# Reading a minibinder interface on a MarR regulator

An arginine stands out on this target's binding site, offering a positive charge, hydrogen-bond donors and a long stem to pack against. The target is a MarR family transcriptional regulator from Mycobacteriales, and the binder is a helical protein of 78 residues.

Target sequence: MPEVAHPSSAVRVEPAAAPGTTATARDSDPDLLSLANQLCFALYSTSRSMTAAYRPFLEQMHITYPQYLALLALWERPGMTMKELGEQLSLDYGTVSPLIQRLQAHGFVESVRRIHDRRAVELRATEAGVALQHQAREMIESVMEGVGYPIEHLIALRDQVNALGERLDAIAEARKEA

Starting binder: SAREAARRLSPYVSDPSGEELQVQFSWVRNARRRAGLPDDDPRAFAEFAALNGLPGVTLEVFRALRRIQNEEFLRAHR

The two are predicted to dock like this:
């Protein structure tokens, strides 16, 4: 059984209903407030547990988890601009630029001007940055072995989480139209 | 130098209030924006910081510290 523990509270726990709160729906329904809080906490804490599981390997690779995500993107699609990379990582320029600067300073990412358009600056993994793929594969294999789920279960879980995210984004989009 | 070499390792793995928190808060901010919530980044950051063991750290202080740490890191890796 995996242990999802956090030494300090990462979750808001509401002990009792505030005074003056009517409890008309509670007699016949599950506690929806508790269920919603548990779902939010489960997603949040699992994300932190995944990062923590990768951390010992990332330390040996001399990168952080956000830097690993940036490298994943650049391994799959070399030659993205800073804007394209920020969009893929869902990060504003003010957040992604320092992240990339650190990868460049450590020698894992470089900027290259396009041969036919010198105004376009592309980001690419260096030879050292590409070499990290081997360690990243070992990391993923080790963590997945430790988790012990069949691969099809992990794929289904990923798809369900992505689908939930799309539904949540649709709520926000509908709110902008109102 | 030996001091700068030691710093190359520290920002990657031992500063969860640094780069990782900066990225995590950026994702929280972007999710709030997508949800149509008011622009109250300082308040949102205060709550986020408390959940991550940094009660009382303001968004302004955090950003200043990150800028200084980033400049120091880049200087050490020239």
């Amino acid at each position: 059984m995996p242990e999802v523990a956090h030494p300090s509270s990462a979750v808001r726990v509401e002990p009792a209903a505030a005074p003056g709160t009517t409890a008309t729906a509670r007699d016949s329904d599950p506690d929806l407030l508790s269920l919603a809080n548990q779902l939010c906490f489960a997603l949040y804490s699992t994300s932190r547990s995944m990062t923590a599981a990768y951390r010992p390997f990332l330390e040996q690779m001399h990168i952080t988890y956000p830097q690993y995500l940036a490298l994943l993107a650049l391994w799959e699609r070399p030659g993205m601009t800073m804007k394209e990379l920020g969009e893929q990582l869902s990060l504003d320029y003010g957040t992604v630029s320092p992240l990339i600067q650190r990868l460049q300073a450590h020698g894992f990412v470089e900027s290259v001007r396009r041969i036919h358009d010198r105004r376009a600056v592309e980001l690419r993994a260096t030879e050292a940055g590409v070499a990290l793929q081997h360690q990243a594969r070992e990391m993923i294999e080790s963590v997945m072995e430790g988790v012990g789920y069949p691969i099809e279960h992990l794929i289904a879980l990923r798809d369900q989480v992505n689908a939930l995210g799309e539904r949540l984004d649709a709520i926000a989009e509908a709110r902008k139209e109102a | 130098s030996a001091r700068e070499a030691a710093r190359r390792l520290s920002p990657y793995v031992s500063d969860p209030s640094g780069e990782e928190l900066q990225v995590q808060f950026s994702w929280v901010r972007n999710a709030r924006r997508r949800a149509g919530l008011p622009d109250d980044d300082p308040r949102a950051f205060a709550e986020f910081a408390a959940l991550n063991g940094l009660p009382g750290v303001t968004l302004e202080v955090f950003r200043a510290l990150r800028r200084i740490q980033n400049e120091e890191f880049l200087r050490a890796h020239r």

That arginine is the target's R102, and it lies between the binder's helices 2 and 4. Helix 2 also runs across the target's P66 and its S90–D92 loop. All structures and outcomes here are computed rather than measured, so read every effect on binding as a prediction.

Each replacement is made in the binder, and each mutant is compared with the template, the best design so far.

## E20R and W27M

On helix 2, E20 forms a salt bridge with target R55 and rests on P66. W27 packs against target L69, S90 and L91 and hydrogen-bonds to the L89 backbone. What follows from reversing the charge and removing the ring?

Prediction: The mutant scores far below the template, with no reliable bound arrangement. Arginine would probably repel R55, and methionine lacks tryptophan's broad face and hydrogen-bond donor. Either could be responsible.

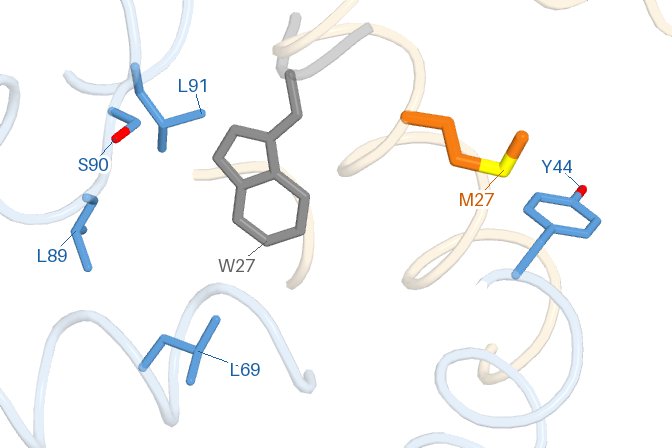
W27M overlaid on the template's pose near target L69, L89, S90 and L91, with the old side chain gray, the new one orange and target residues blue. Dashes in these pictures mark polar contacts in a single prediction; the text counts only contacts that most of the models share.

## E19M and F73I

E19, on helix 2, hydrogen-bonds to target T64 and Q67, touches L99 and pairs with R102. F73, on helix 4, lies against R102. Can aliphatic side chains stand in for both?

Prediction: This is a much poorer predicted binder, and its placement is uncertain. Methionine cannot reproduce the carboxylate's polar bonds, and isoleucine offers R102 no aromatic face, so both may contribute.

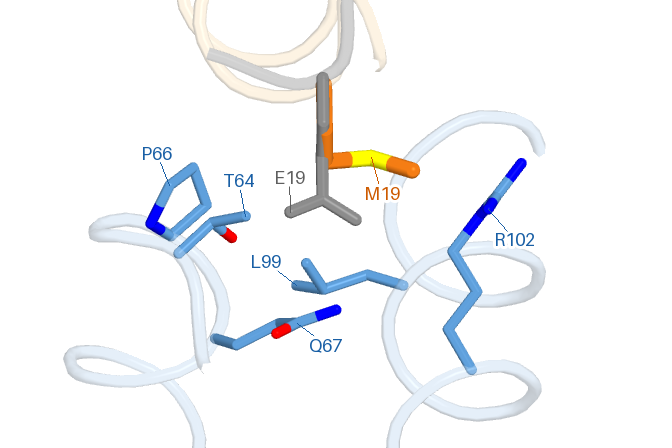
E19M beside target T64, Q67, L99 and R102.

## R8P and R33K

R8, on helix 1, makes no lasting target contact, while R33, on helix 2, pairs with target D92. How do proline and lysine fare here?

Prediction: The pair is predicted to weaken binding, and no dependable complex emerges. Lysine keeps the charge but has a different reach, and proline may disturb helix 1.

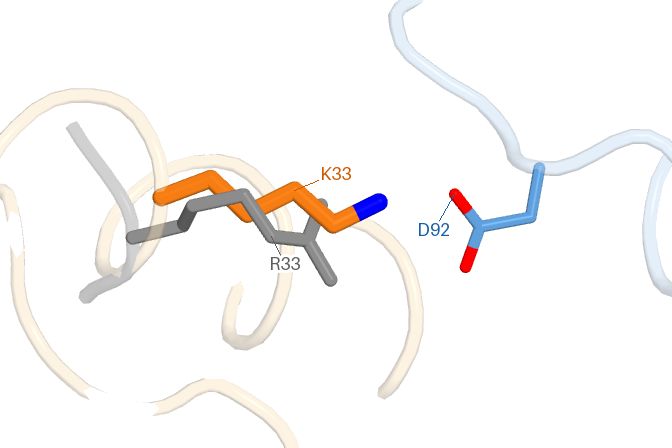
R33K with target D92.

## E20P and R66K

E20 bridges to target R55, whereas R66, on helix 4, sits near the like-charged R102. What happens when the first loses its charge and the second keeps it?

Prediction: The replacements are predicted to be strongly deleterious, leaving the binding mode unresolved. Proline, like the earlier arginine, cannot pair with R55, which suggests the acid matters, though lysine may share the blame.

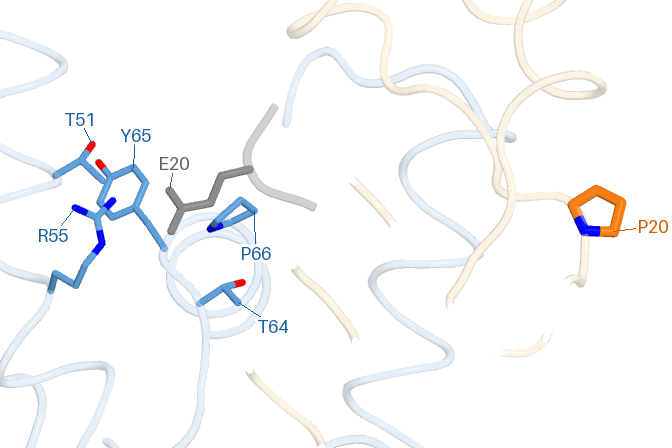
E20P superimposed on the template's pose near target R55, Y65 and P66.

## E19T and R34I

E19 links target T64, Q67 and R102, and R34, farther along helix 2, pairs with target D169. Will smaller, uncharged residues serve?

Prediction: The mutant falls far below the template and has no well-defined position on the target. Threonine is probably too short for E19's partners, and neither new residue can form a salt bridge.

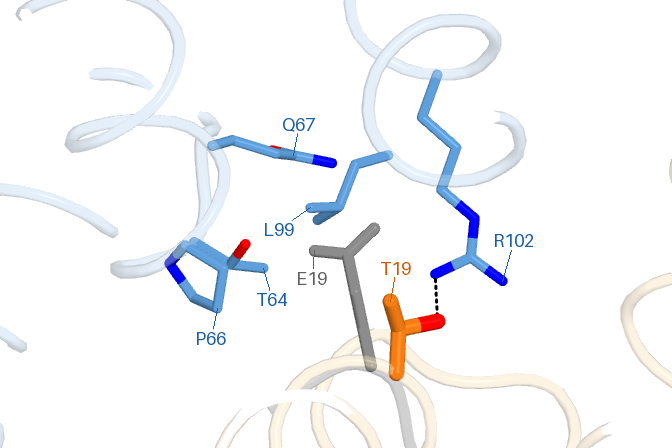
E19T among target T64, Q67, L99 and R102.

## E19L and F73Y

E19 and F73 both contact target R102. Leucine makes the first nonpolar, while tyrosine adds a hydroxyl to the second. How does that combination compare?

Prediction: Binding is predicted to weaken greatly, with no trustworthy placement. Methionine, threonine and leucine all remove E19's carboxylate, a plausible common cause, although each comes with another replacement.

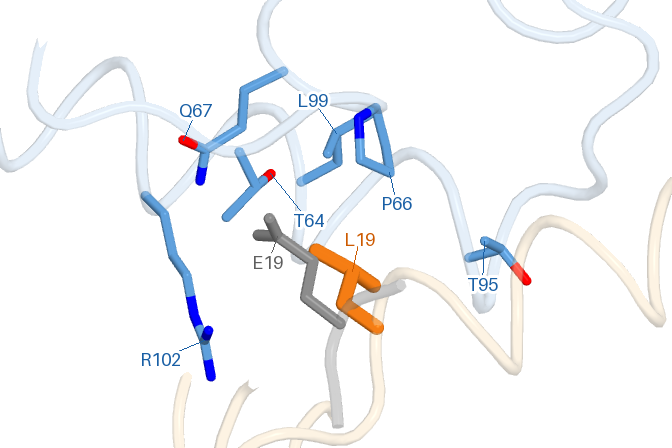
E19L near target T64, Q67, L99 and R102.

## R8T

R8 has no persistent partner on the target. Does replacing it alone with threonine make a difference?

Prediction: The mutant is a poorer predicted binder whose docking is uncertain. Contacts do not explain this. Arginine may help stabilize the binder's own fold, so the earlier R8P and R33K result cannot be pinned on lysine.

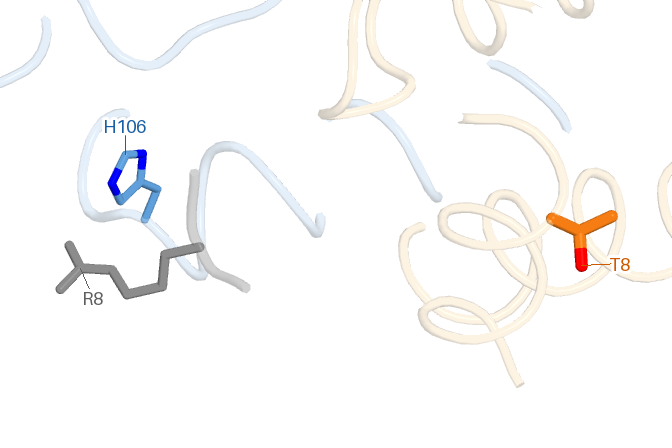
R8T laid over the template's pose, with target H106.

## Q22H and R66F

Q22, on helix 2, only grazes target G94 and T95, and R66 lies close to R102. What do rings do at these positions?

Prediction: Together they are predicted to be highly deleterious, and the complex is poorly defined. Any relief of charge repulsion may be outweighed by fitting rigid rings where flexible, polar side chains were.

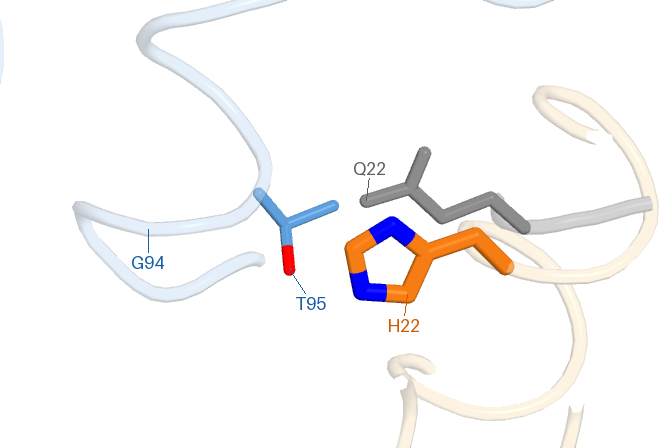
Q22H next to target G94 and T95.

## R8L and N70K

R8 makes no regular target contact, while N70, on helix 4, hydrogen-bonds to target Q101 and R102. Are leucine and lysine suitable substitutes?

Prediction: The mutant scores below the template, without a credible bound position. Lysine would bring a positive charge toward R102, but losing R8 could be enough by itself.

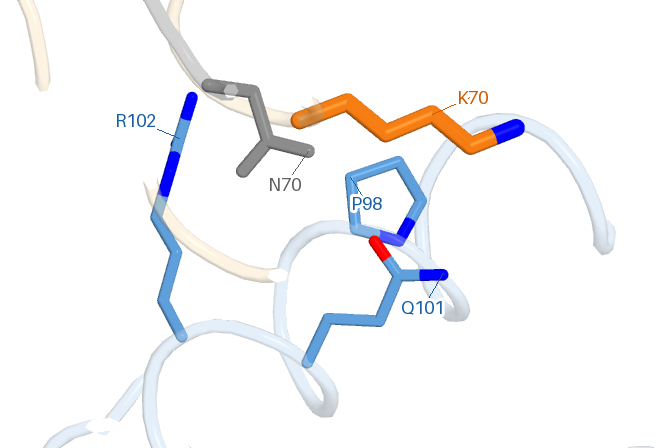
N70K mapped onto the template's pose beside target P98, Q101 and R102.

## S17E and D41E

Neither S17 on helix 2 nor D41 on helix 3 consistently touches the target. What does glutamate do at both?

Prediction: This is a much better predicted binder, and it becomes the template. Neither glutamate makes a steady contact, but the binder's D15 gains a salt bridge with target R102. The effect appears indirect, perhaps through helix stability, and cannot be assigned to either replacement.

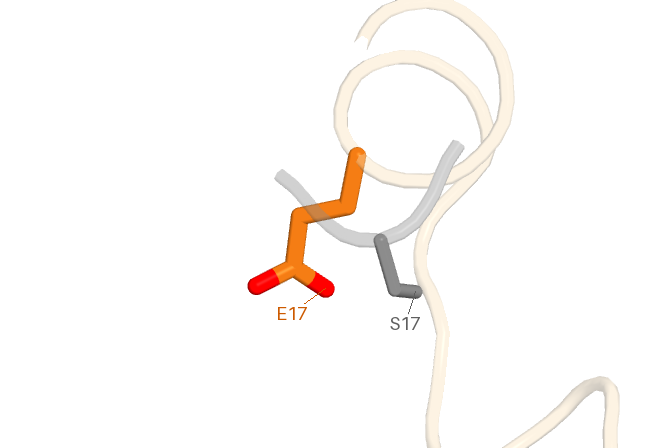
S17E, with no target residue near enough to be shown.

## V57I and R66Y

V57 lies in a loop without a steady target contact. In this template, R66 touches target G94 and hydrogen-bonds to its backbone. How do isoleucine and tyrosine compare?

Prediction: The pair is predicted to weaken binding and is not kept. I57 still has no partner, while Y66 bonds to the T95 backbone and packs on T95 and P98. These new contacts may not make up for losing arginine.

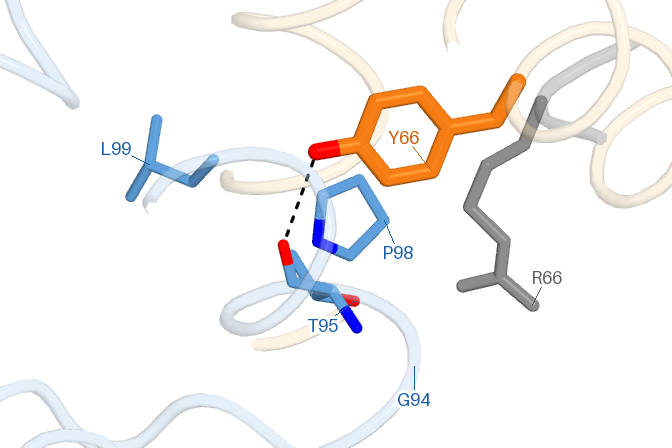
R66Y near target G94, T95, P98 and L99.

## N70Q

N70 now hydrogen-bonds to target Q101. Glutamine carries the same amide, one carbon farther out. Does the length matter?

Prediction: The replacement is predicted to be beneficial and enters the template. Q70 hydrogen-bonds to Q101, R102 and the backbone of P98, and also packs against P98. A longer neutral amide seems to reach more partners without bringing lysine's charge to R102.

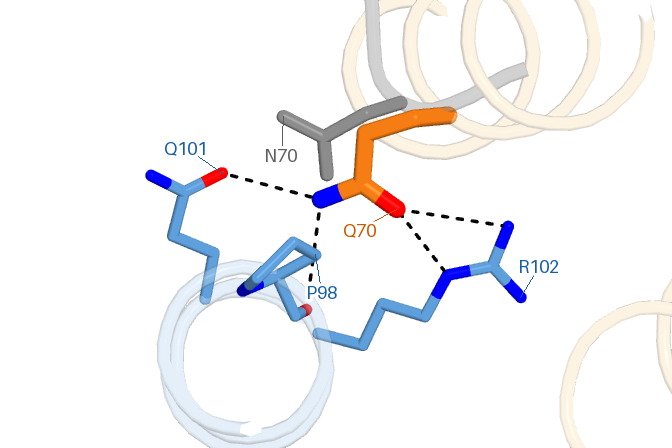
N70Q with target P98, Q101 and R102.

## Q24L and R66F

Q24, on helix 2, has no stable target contact, and R66 again sits near R102. What if both become hydrophobic?

Prediction: The mutant scores far below the template and has no convincing docked position. Phenylalanine recurs in a large loss, which casts suspicion on it without clearing leucine.

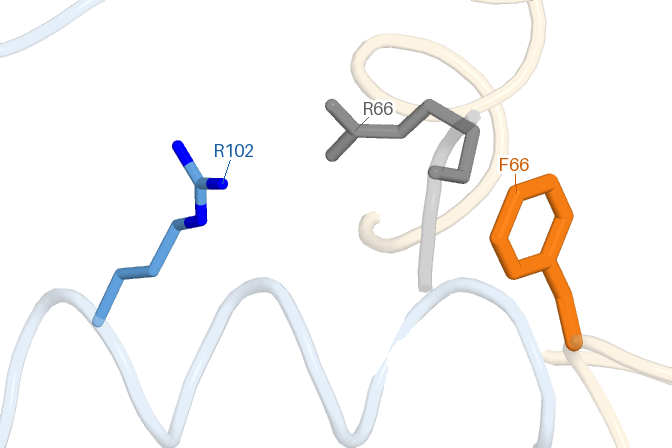
R66F overlaid on the template's pose near target R102.

## Q24L and N30R

Q24 lacks a target partner, whereas N30, on helix 2, hydrogen-bonds to the backbone of target S90. What changes with leucine and a long arginine?

Prediction: This is a poorer predicted binder, so the template stands. L24 makes no steady contact, and R30 rests on S90 without the hydrogen bond. Asparagine's short reach probably suits this loop, though Q24L may also carry a cost.

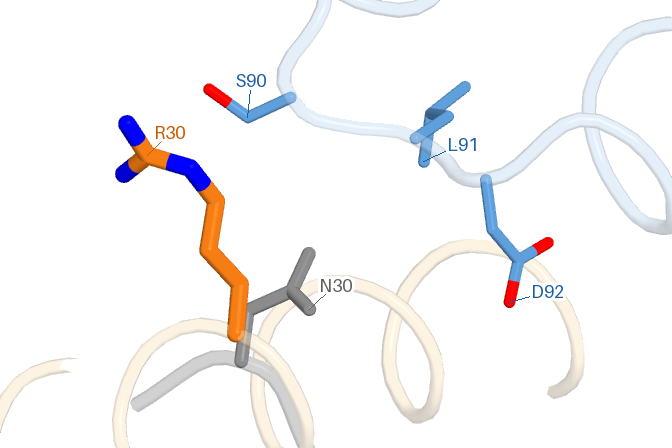
N30R beside target S90, L91 and D92.

## R8A and R66F

R8 has no steady contact, and R66 neighbors the positive charge of target R102. How does the binder respond to losing both arginines?

Prediction: Binding is predicted to weaken sharply. Neither new residue holds a target contact, and hydrogen bonds disappear from binder Q22 to target G94, Q69 to R102, and H77 to H106. The wider interface seems to shift, and either replacement could contribute.

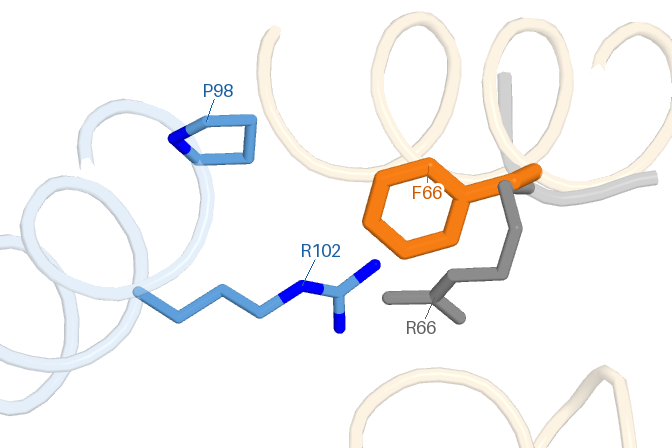
R66F with target P98 and R102.

## S26N and V28E

On helix 2, S26 hydrogen-bonds to the backbone of target D92 and touches T95, while V28 has no regular partner. What do an amide and an acid bring?

Prediction: The mutant scores above the template and takes its place. N26 keeps serine's contacts, adds a hydrogen bond to T95 and packs on L91. E28 makes no steady contact, and binder F73 loses its packing on target H106. Asparagine's fuller fit is a plausible reason, but it is not tested alone.

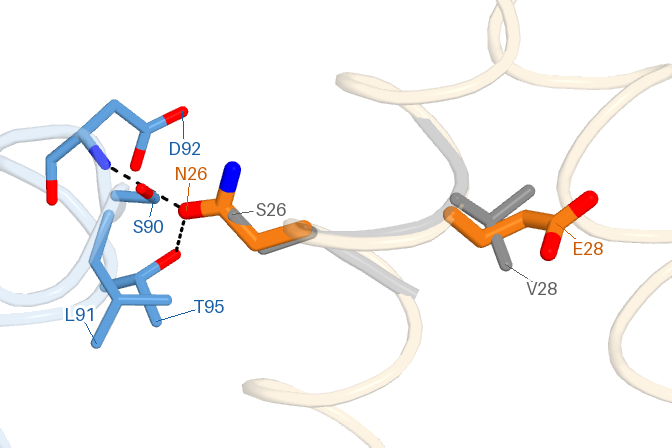
S26N and V28E, with target S90, L91, D92 and T95.

## P16A and N26D

P16, early in helix 2, just brushes target T64, and N26 sits against L91, D92 and T95. What follows from alanine at the first and a charge at the second?

Prediction: The pair is predicted to be deleterious and is set aside. A16 still only brushes T64. D26 keeps the hydrogen bonds but puts a negative charge beside D92. Binder Q22 and F73 gain packing, while the E19–R102 salt bridge, W27's bond to S90 and L74's contact with Q101 are lost. Repulsion is a likely factor, though alanine may contribute.

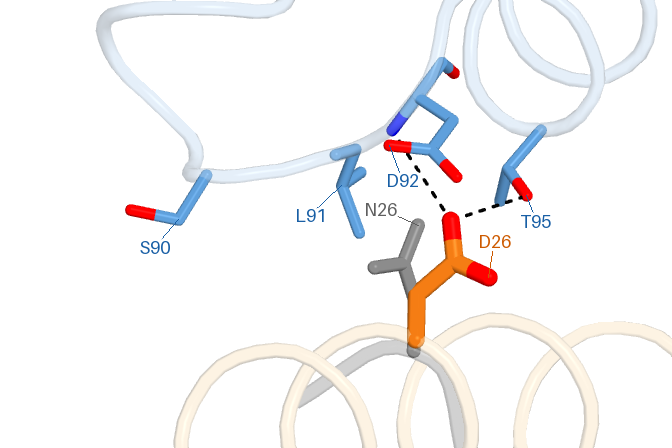
N26D near target S90, L91, D92 and T95.

## What this target wants

The best design carries S17E, S26N, V28E, D41E and N70Q. It is a far better predicted binder than the start, with a confidently modeled interface.

Final binder: SAREAARRLSPYVSDPEGEELQVQFNWERNARRRAGLPDDEPRAFAEFAALNGLPGVTLEVFRALRRIQQEEFLRAHR

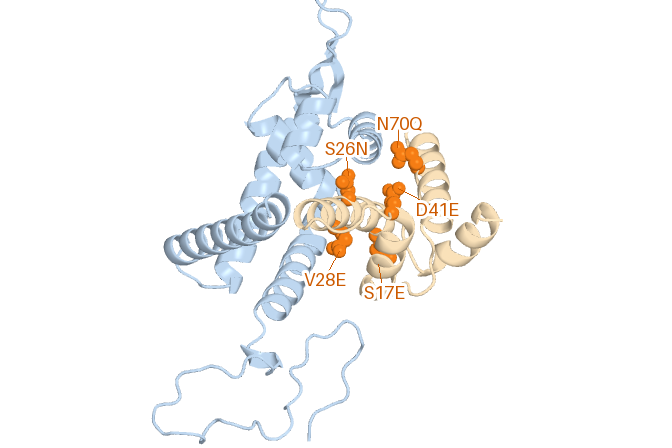
The final complex, with the target pale blue, the binder pale orange and the changed side chains as orange spheres.

The predictions favor acids facing the target's arginines: binder D15 and E19 at R102, and E20 at R55. E19 also bonds to target T64 and Q67, while binder R34 supplies the opposite charge to D169.

They favor nonpolar packing from binder V23 and W27 over target P66, L69 and L91, and from F73 and L74 against R102 and Q101. Neutral amides suit the polar surfaces, with short ones at binder positions 26 and 30 along the S90–T95 stretch and a longer one at 70. Glutamine at 70 is the only gain shown in isolation.

Mostly on the evidence of paired replacements, the predictions argue against removing the acids at 19 and 20, putting a ring at 66, or placing like charges beside target D92 or R102 through positions 26 and 70. They also favor keeping R8 and the glutamates at 17 and 41, so even positions with no steady target contact deserve care.